The target is a DUF2513 domain-containing protein from Bilophila.

Target sequence: MSLPPNIERFNQNAAKIFSLLYESFPVPRSIGIGEIDIDAELSEATGELTPAGEVAHATFIWLEGSGYITFRKNMEVLFTDCVLTAKGLEVLNAIPSSLSTSQTAGEFVSKAVKAGAAESVSSAVKFILAKGIEYVPLVINTVSN

Starting minibinder: MSREEAKRELEELAENFKELQYLYKSGKISEKEFRWAAIYIVKQTAITLGVNVPDLIKYYLEVTA

The two are predicted to dock like this:
């Protein structure tokens, strides 16, 4: 059973963003939507995003609002100074035993993106987001009883 | 909108252009990405100020002169 197209687009976008920011961490990196999806374009004549561009733009917003990344400015087609949060980094450094790999999720998703392996991308993103739900900032919790 | 609020919006536009120029000059973004982002920030500023783009450019030049 294939995923709905919007979910597939989200998975590919998120995986690419995680791959780029895992590689650049902790140095902030500006990312254009065309960098994460070749079909993400803006018409210079109308200023409208393509459907792929709308999903790519929304993916940045969703990842930031969900606590995986930060960026400084949203310029619609460009997000400046993107960087992983503590939550994003911790999740990407986890080793996904469910994927039968000794690599971190960040390494695995980066390889999957480079290989164009859509099922591996979807599995990695599923793990990352599921792990993010379990995230607890240990520095804040001083009670260990 | 007050004149102070309009000036702040135009100063923010100027700061966004400076950043786009830096990213382009340093090779962080392409010419296409520079143009797309520039179009966006001009349009958003015009919407915020309630003016058309030609009038925005006129006001921008007056504030930044």
């Amino acid at each position: 059973m294939s995923l709905p197209p919007n979910i597939e687009r989200f998975n590919q976008n998120a995986a690419k963003i995680f791959s780029l920011l895992y590689e650049s961490f902790p140095v902030p990196r500006s990312i254009g939507i065309g960098e994460i999806d070749i079909d993400a374009e803006l018409s210079e004549a109308t200023g409208e995003l393509t459907p792929a561009g709308e999903v790519a733009h929304a993916t940045f917003i969703w990842l930031e609002g969900s606590g995986y990344i930060t960026f400084r400015k949203n310029m619609e087609v460009l997000f400046t100074d993107c960087v992983l949060t503590a939550k994003g980094l911790e999740v990407l450094n986890a080793i996904p035993s469910s994927l039968s790999t000794s690599q971190t999720a960040g390494e695995f998703v980066s390889k999957a993106v480079k290989a164009g392996a859509a099922e591996s991308v979807s599995s990695a993103v599923k793990f990352i987001l599921a792990k993010g739900i379990e995230y607890v900032p240990l520095v804040i919790n001083t009670v260990s009883n | 909108m007050s004149r102070e609020e309009a000036k702040r919006e135009l100063e923010e536009l100027a700061e966004n252009f400076k950043e786009l120029q830096y990213l382009y000059k340093s090779g962080k973004i392409s010419e296409k990405e520079f143009r797309w982002a520039a179009i966006y920030i001009v349009k958003q500023t015009a919407i915020t100020l309630g003016v058309n783009v030609p009038d925005l450019i006129k006001y921008y030049l007056e504030v930044t002169a």

Every structure and outcome here is a model's prediction, untested by experiment.

## Candidate 1: N16S

With N16S, the binder's predicted hold on the target is about unchanged. Asn16, in helix 1, hydrogen-bonds to target Lys73 and rests against Lys73 and Met75. The smaller serine keeps only the hydrogen bond, so that packing seems dispensable. The starting design remains the current lead.

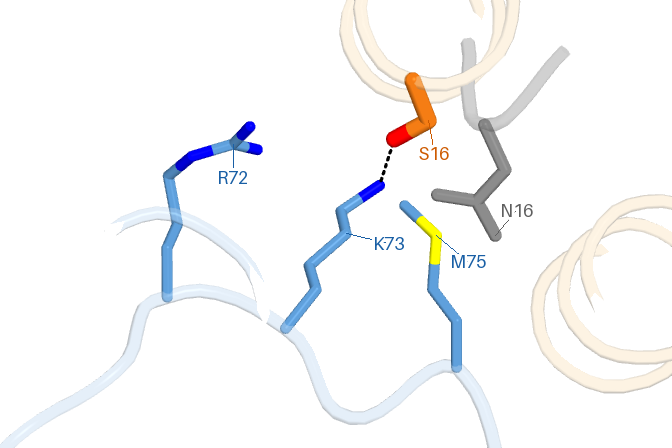
N16S near target Arg72, Lys73 and Met75, with the old side chain gray, the new one orange and target residues blue. In every panel, a dashed line is a polar contact in that particular model; some don't hold up in repeat predictions, and the text doesn't count them.

## Candidate 2: N16R, K32H

There is reason to expect that N16R with K32H weakens binding. Lys32, in helix 2, only grazes target Glu44, and the variant cannot be placed reliably. Arginine beside target Lys73 could be repelled, but either replacement may be responsible.

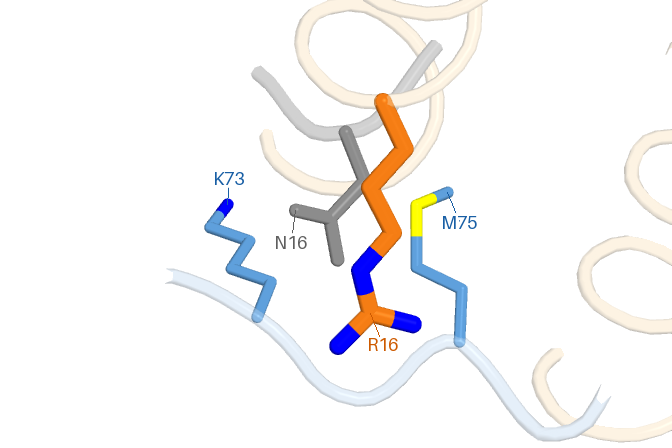
N16R beside target Lys73 and Met75.

## Candidate 3: E19S, L23F, R35H

Under E19S, L23F and R35H, predicted affinity goes down. In helix 1, Glu19 pairs with target Arg72 and Leu23 touches target Ser30; in helix 2, Arg35 pairs with target Glu44. Two salt bridges are put at risk together, and no dependable complex emerges to single out a cause.

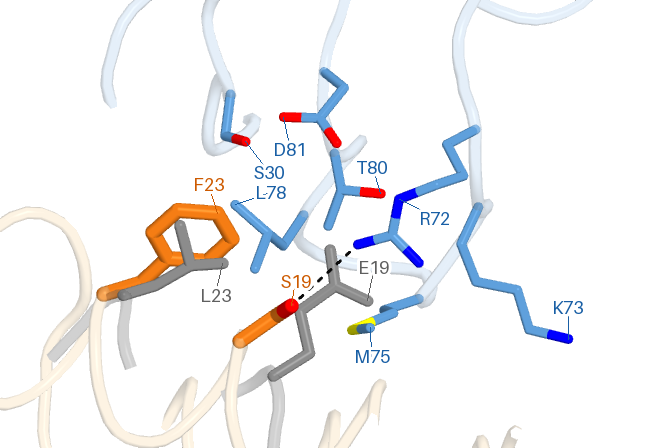
E19S and L23F near target Ser30, Arg72, Thr80 and Asp81.

## Candidate 4: R35K

In simulations, the R35K variant binds about as favorably as the current lead. Lysine keeps the positive charge but not arginine's salt bridge to target Glu44, suggesting that this bridge adds little.

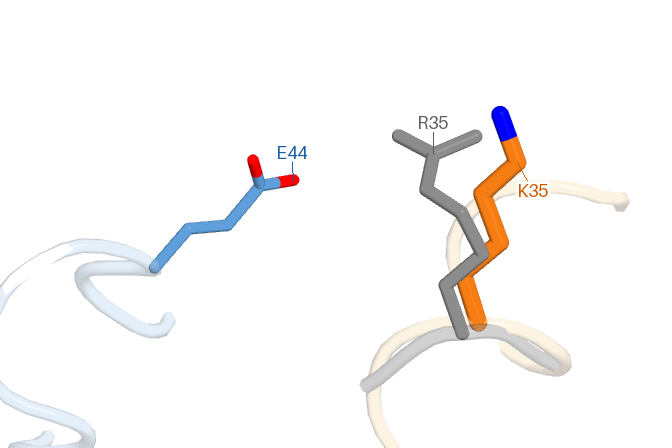
R35K beside target Glu44.

## Candidate 5: N16S, E19D, E31K

Should the binder carry N16S, E19D and E31K, its affinity is expected to hold steady. Ser16 still hydrogen-bonds to target Lys73. The shorter Asp19 keeps the bridge to target Arg72, leaving behind Thr80 and the like-charged Asp81. Position 31, in helix 2, has no lasting contact with either charge.

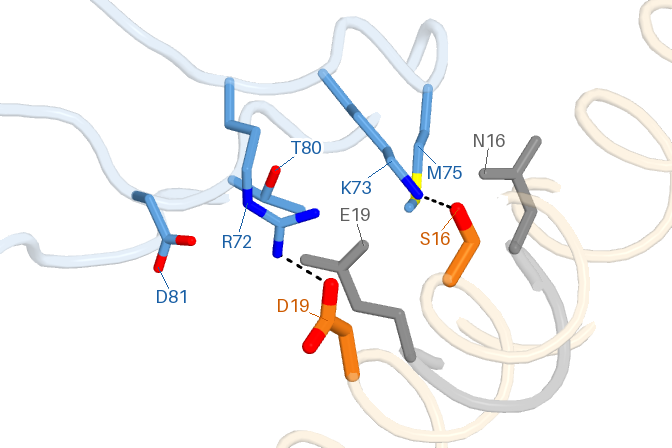
E19D and N16S near target Arg72, Lys73, Thr80 and Asp81.

## Candidate 6: K43N

With K43N, the modelled grip stays much the same. Neither lysine nor asparagine at this helix 2 position engages the target steadily, so there is little to lose.

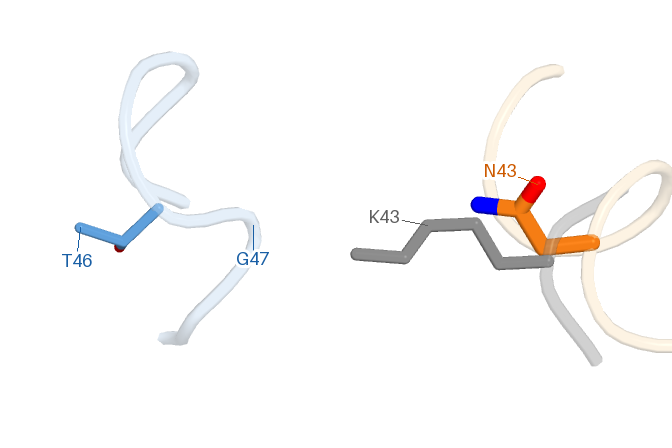
K43N near target Thr46 and Gly47.

## Candidate 7: E19D, L20F, E33R

E19D, L20F and E33R together are expected to weaken binding. Leu20, in helix 1, lies against target Met75, while Glu33, in helix 2, brushes target Gly32, Glu35 and Val77. The variant's placement is uncertain. Since candidate 5 tolerates Asp19, suspicion falls on the bulkier Phe20 or Arg33.

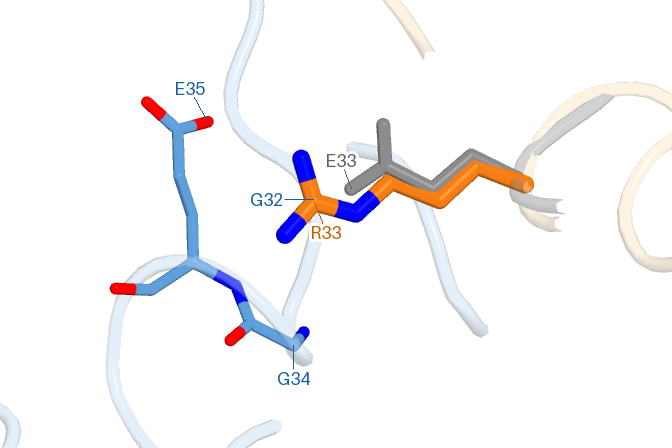
E33R, laid onto the earlier design's pose, near target Gly32, Gly34 and Glu35.

## Candidate 8: F34Y

Under F34Y, computed affinity holds steady. The replacement adds a hydroxyl in helix 2, where neither aromatic ring makes lasting contact with the target.

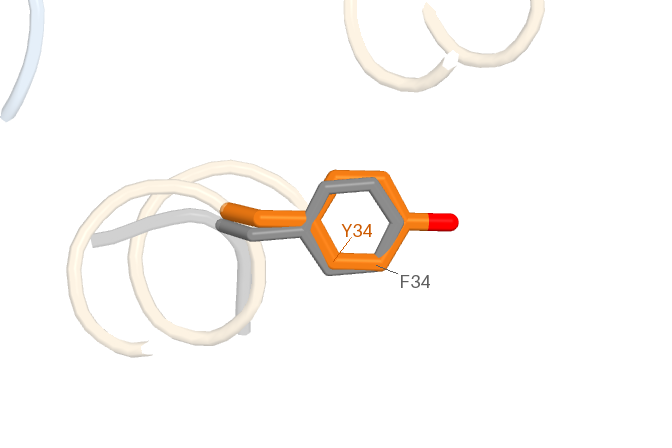
F34Y, with no target residue close enough to draw.

## Candidate 9: A37L

In simulations, the A37L variant binds less favorably than the current lead. Ala37, in helix 2, sits against target Met75, and with leucine the model finds no convincing arrangement. There is probably too little room for a larger side chain, even a hydrophobic one.

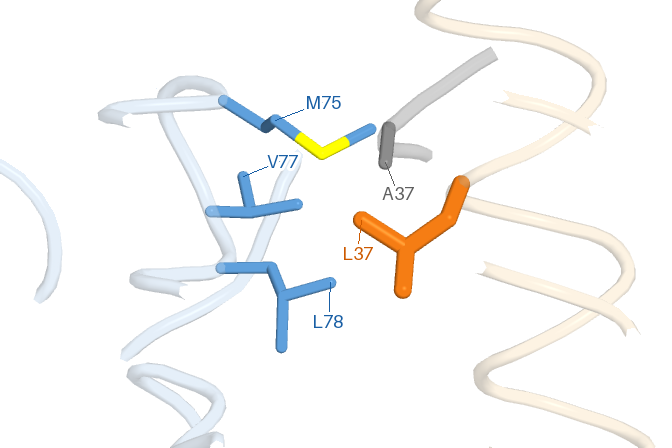
A37L against target Met75, Val77 and Leu78.

## Candidate 10: N16D, V42T

Should the binder carry N16D and V42T, its predicted affinity rises. Asp16 keeps asparagine's shape and packing, while its charge turns a hydrogen bond into salt bridges with target Arg72 and Lys73. Position 42, in helix 2, stays off the target, so Asp16 is the likelier contributor, though it is not tested alone. This becomes the current lead.

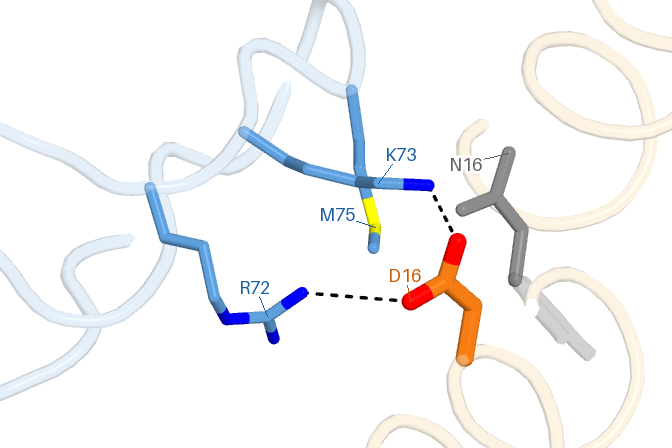
N16D beside target Arg72, Lys73 and Met75.

## Candidate 11: D16N, Y24L

With D16N and Y24L, the predicted hold loosens and the binding geometry becomes uncertain. Asn16 removes the charge facing target Arg72 and Lys73, which fits the previous result. Tyr24, in helix 1, has no steady target contact, but replacing it could matter indirectly.

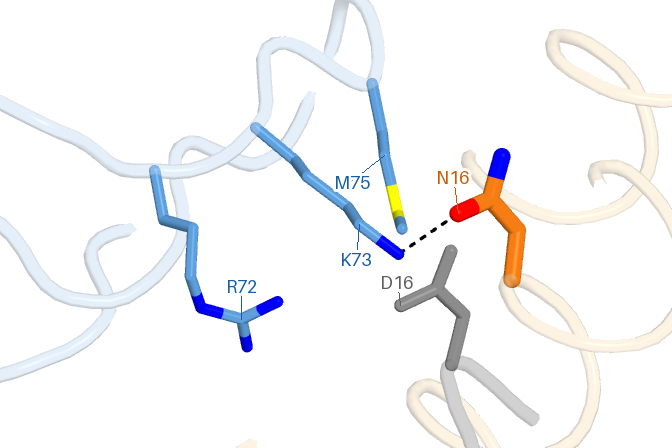
D16N beside target Arg72, Lys73 and Met75.

## Candidate 12: E12Q, I41L

There is reason to expect weaker binding from E12Q with I41L. Glu12, in helix 1, forms a salt bridge with target Lys73, which neutral glutamine hardly reaches. In helix 2, Leu41 meets target Met75 as isoleucine does. The lost charge is the more visible explanation, although binder Glu33 also loses a hydrogen bond to the backbone of target Gly34.

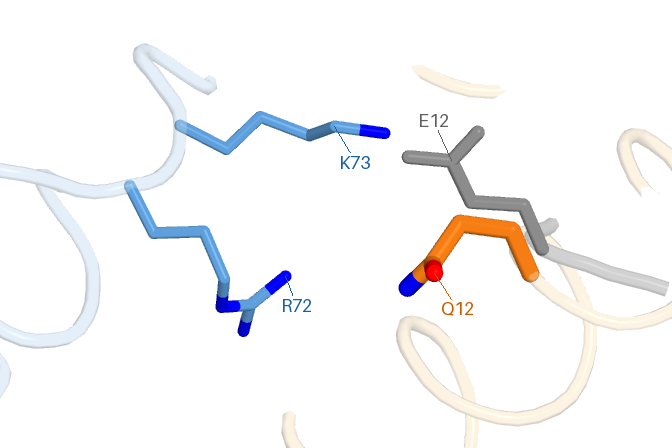
E12Q near target Arg72 and Lys73.

## Candidate 13: E19D

Under E19D, modelled affinity stays level. Glu19 bridges to target Arg72, hydrogen-bonds to Ser30 and touches Thr80, but lies close to the negative Asp81. Aspartate keeps only the bridge, so lost contacts and relieved repulsion may cancel.

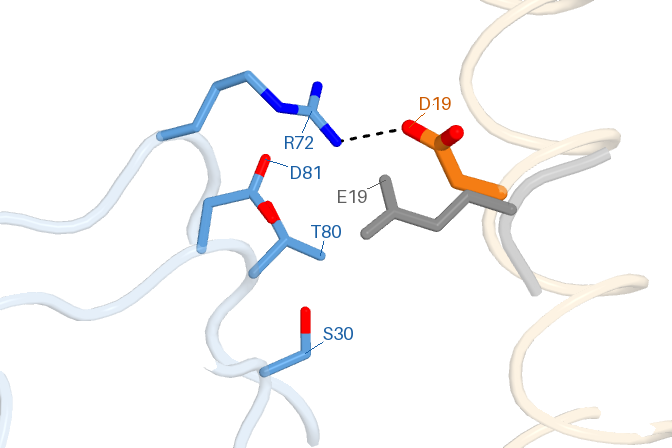
E19D among target Ser30, Arg72, Thr80 and Asp81.

## Candidate 14: E19K

In simulations, the E19K variant binds far more favorably than the current lead, and takes its place. Lysine gives up glutamate's contacts, including the bridge to target Arg72, and pairs with target Asp81 instead. Turning repulsion into attraction plausibly explains the gain, since merely withdrawing from Asp81 in candidate 13 brings none.

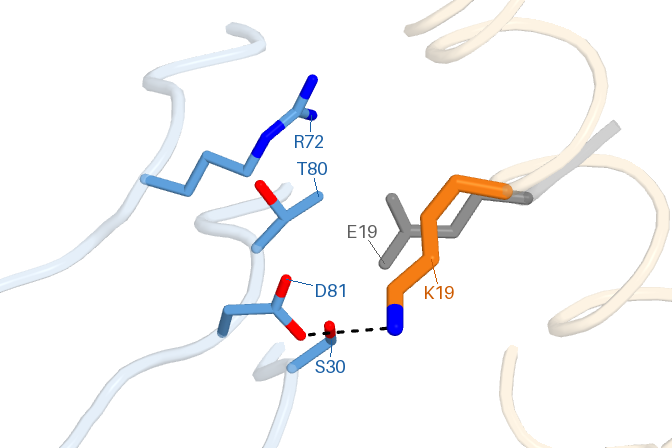
E19K among target Ser30, Arg72, Thr80 and Asp81.

## Candidate 15: F17Y, E33Q, Y59K

Should the binder carry F17Y, E33Q and Y59K, its affinity is predicted to rise. Gln33 hydrogen-bonds to target Glu35, which an acid would tend to repel. Positions 17 (helix 1) and 59 (helix 3) make no steady target contact.

The binder also shifts: Arg35 and Trp36 pack more extensively against the target's loop between Ala40 and Glu44, while Leu20 and Ala37 leave target Met75 and Leu23 leaves target Ser30. No replacement can be credited separately, and all three pass into the current lead.

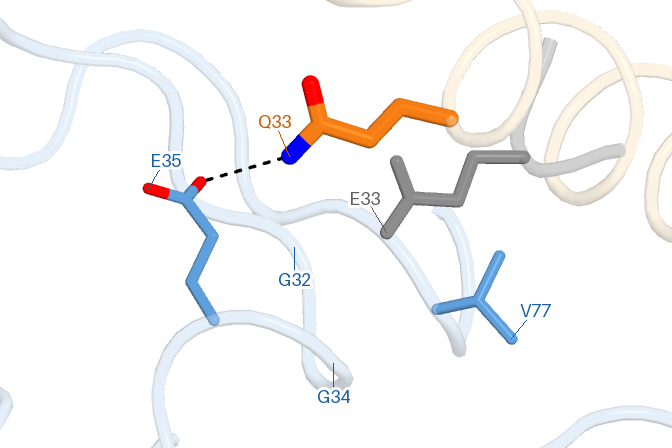
E33Q near target Gly32, Gly34, Glu35 and Val77.

## Candidate 16: D16W, I39R, L61H

With D16W, I39R and L61H, the predicted hold loosens sharply, leaving no trustworthy pose. Bulky tryptophan removes the acid paired with target Lys73. Arginine puts a charge where Ile39, in helix 2, nestles against target Leu42 and Glu44. Either could be costly, while Leu61, in helix 3, only skims that glutamate.

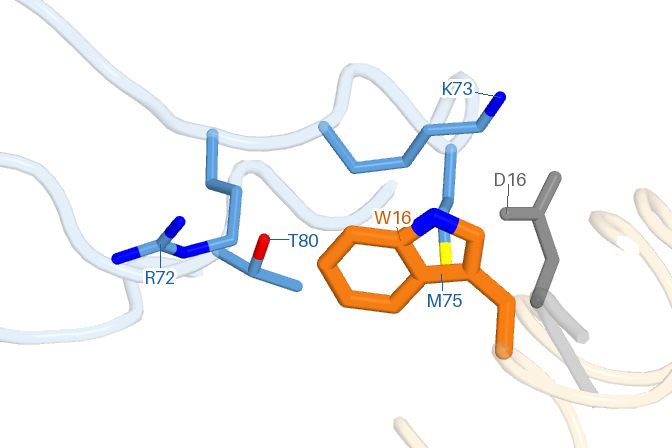
D16W near target Arg72, Lys73, Met75 and Thr80.

## Candidate 17: K19D

There is reason to expect that K19D strengthens binding, and it becomes the current lead. Position 19 trades its bridge to target Asp81 for bridges to target Arg72 and Lys73, and binder Ala37 regains target Met75.

Why does aspartate now beat lysine, when earlier it only matches glutamate? The shift in candidate 15 may suit it better, since it now reaches both basic residues.

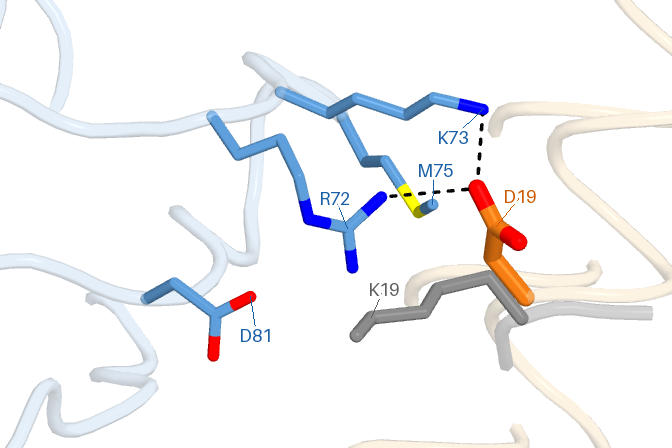
K19D among target Arg72, Lys73, Met75 and Asp81.

## Candidate 18: E15D, D19L

Under E15D and D19L, predicted affinity holds steady. Glu15, in helix 1, only just reaches target Lys73, and aspartate falls short. Leu19 exchanges the salt bridges for packing against target Arg72 and Met75. Nonpolar contact apparently compensates, so charge is not essential here. Neither replacement is kept.

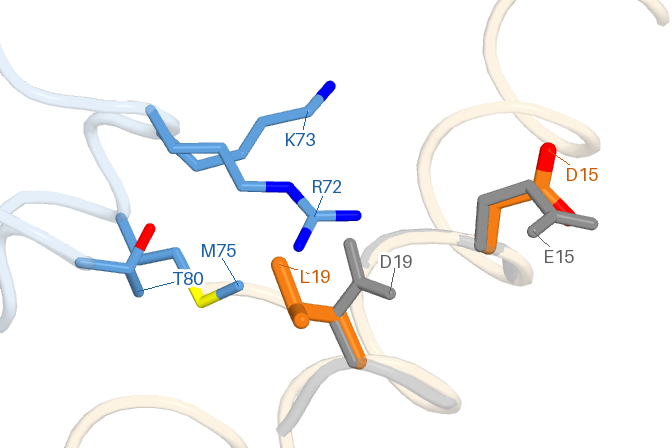
D19L and E15D near target Arg72, Lys73, Met75 and Thr80.

## Candidate 19: I29V

In simulations, the I29V variant binds about as favorably as the current lead. Valine, one carbon smaller, still rests on target Leu78 from the binder's loop, and binder Leu20 regains target Met75 without a clear benefit. Ile29 stays.

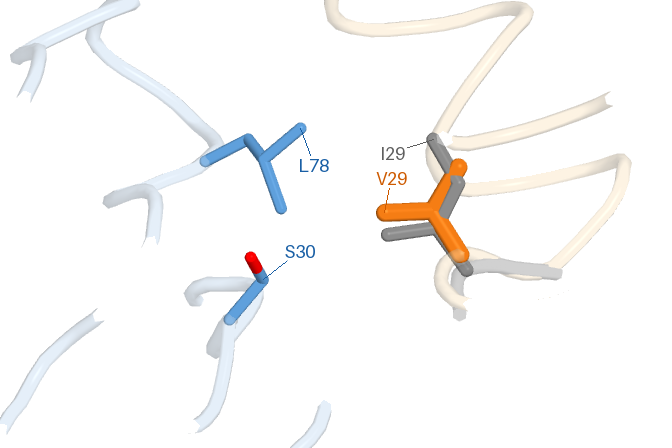
I29V near target Ser30 and Leu78.

## What this target wants

The best design is candidate 17, with a confidently modelled interface and far better predicted binding than the start. It carries N16D, F17Y, E19D, E33Q, V42T and Y59K.

Final sequence: MSREEAKRELEELAEDYKDLQYLYKSGKISEKQFRWAAIYITKQTAITLGVNVPDLIKKYLEVTA

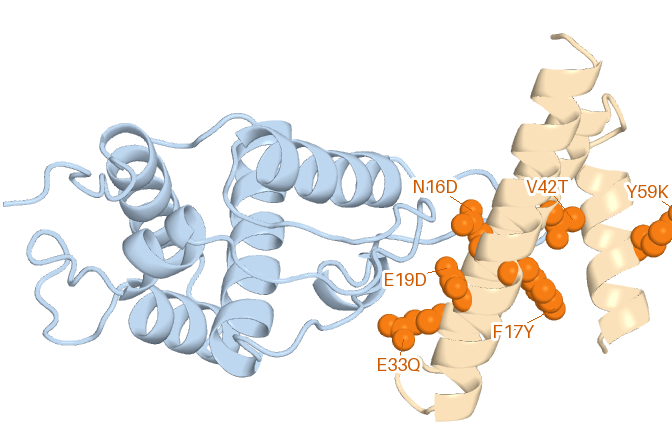
The final complex, with the target pale blue, the binder pale orange and side chains that differ from the start as orange spheres.

The predictions favor acids on helix 1 facing target Arg72 and Lys73, especially Asp16, and suggest keeping Glu12. Binder position 19 depends on context: lysine pairs with target Asp81 before the shift, aspartate does better afterward, and leucine with E15D matches it.

They also favor a small Ala37 against target Met75 and Leu78, a hydrophobic residue at binder position 29, and possibly a neutral hydrogen-bonding Gln33 beside target Glu35. Binder Trp36 and Ile39 cover the target loop around Leu42 and Glu44, and Tyr40 covers target Met75 and Glu76, though none is varied alone. Binder Lys43 pairs with target Glu76 in the final model, so its earlier tolerance may no longer apply.

What they disfavor most directly is leucine at binder position 37. Arginine or tryptophan at 16, phenylalanine at 20 and arginine at 39 also look risky, but each is seen only alongside other replacements.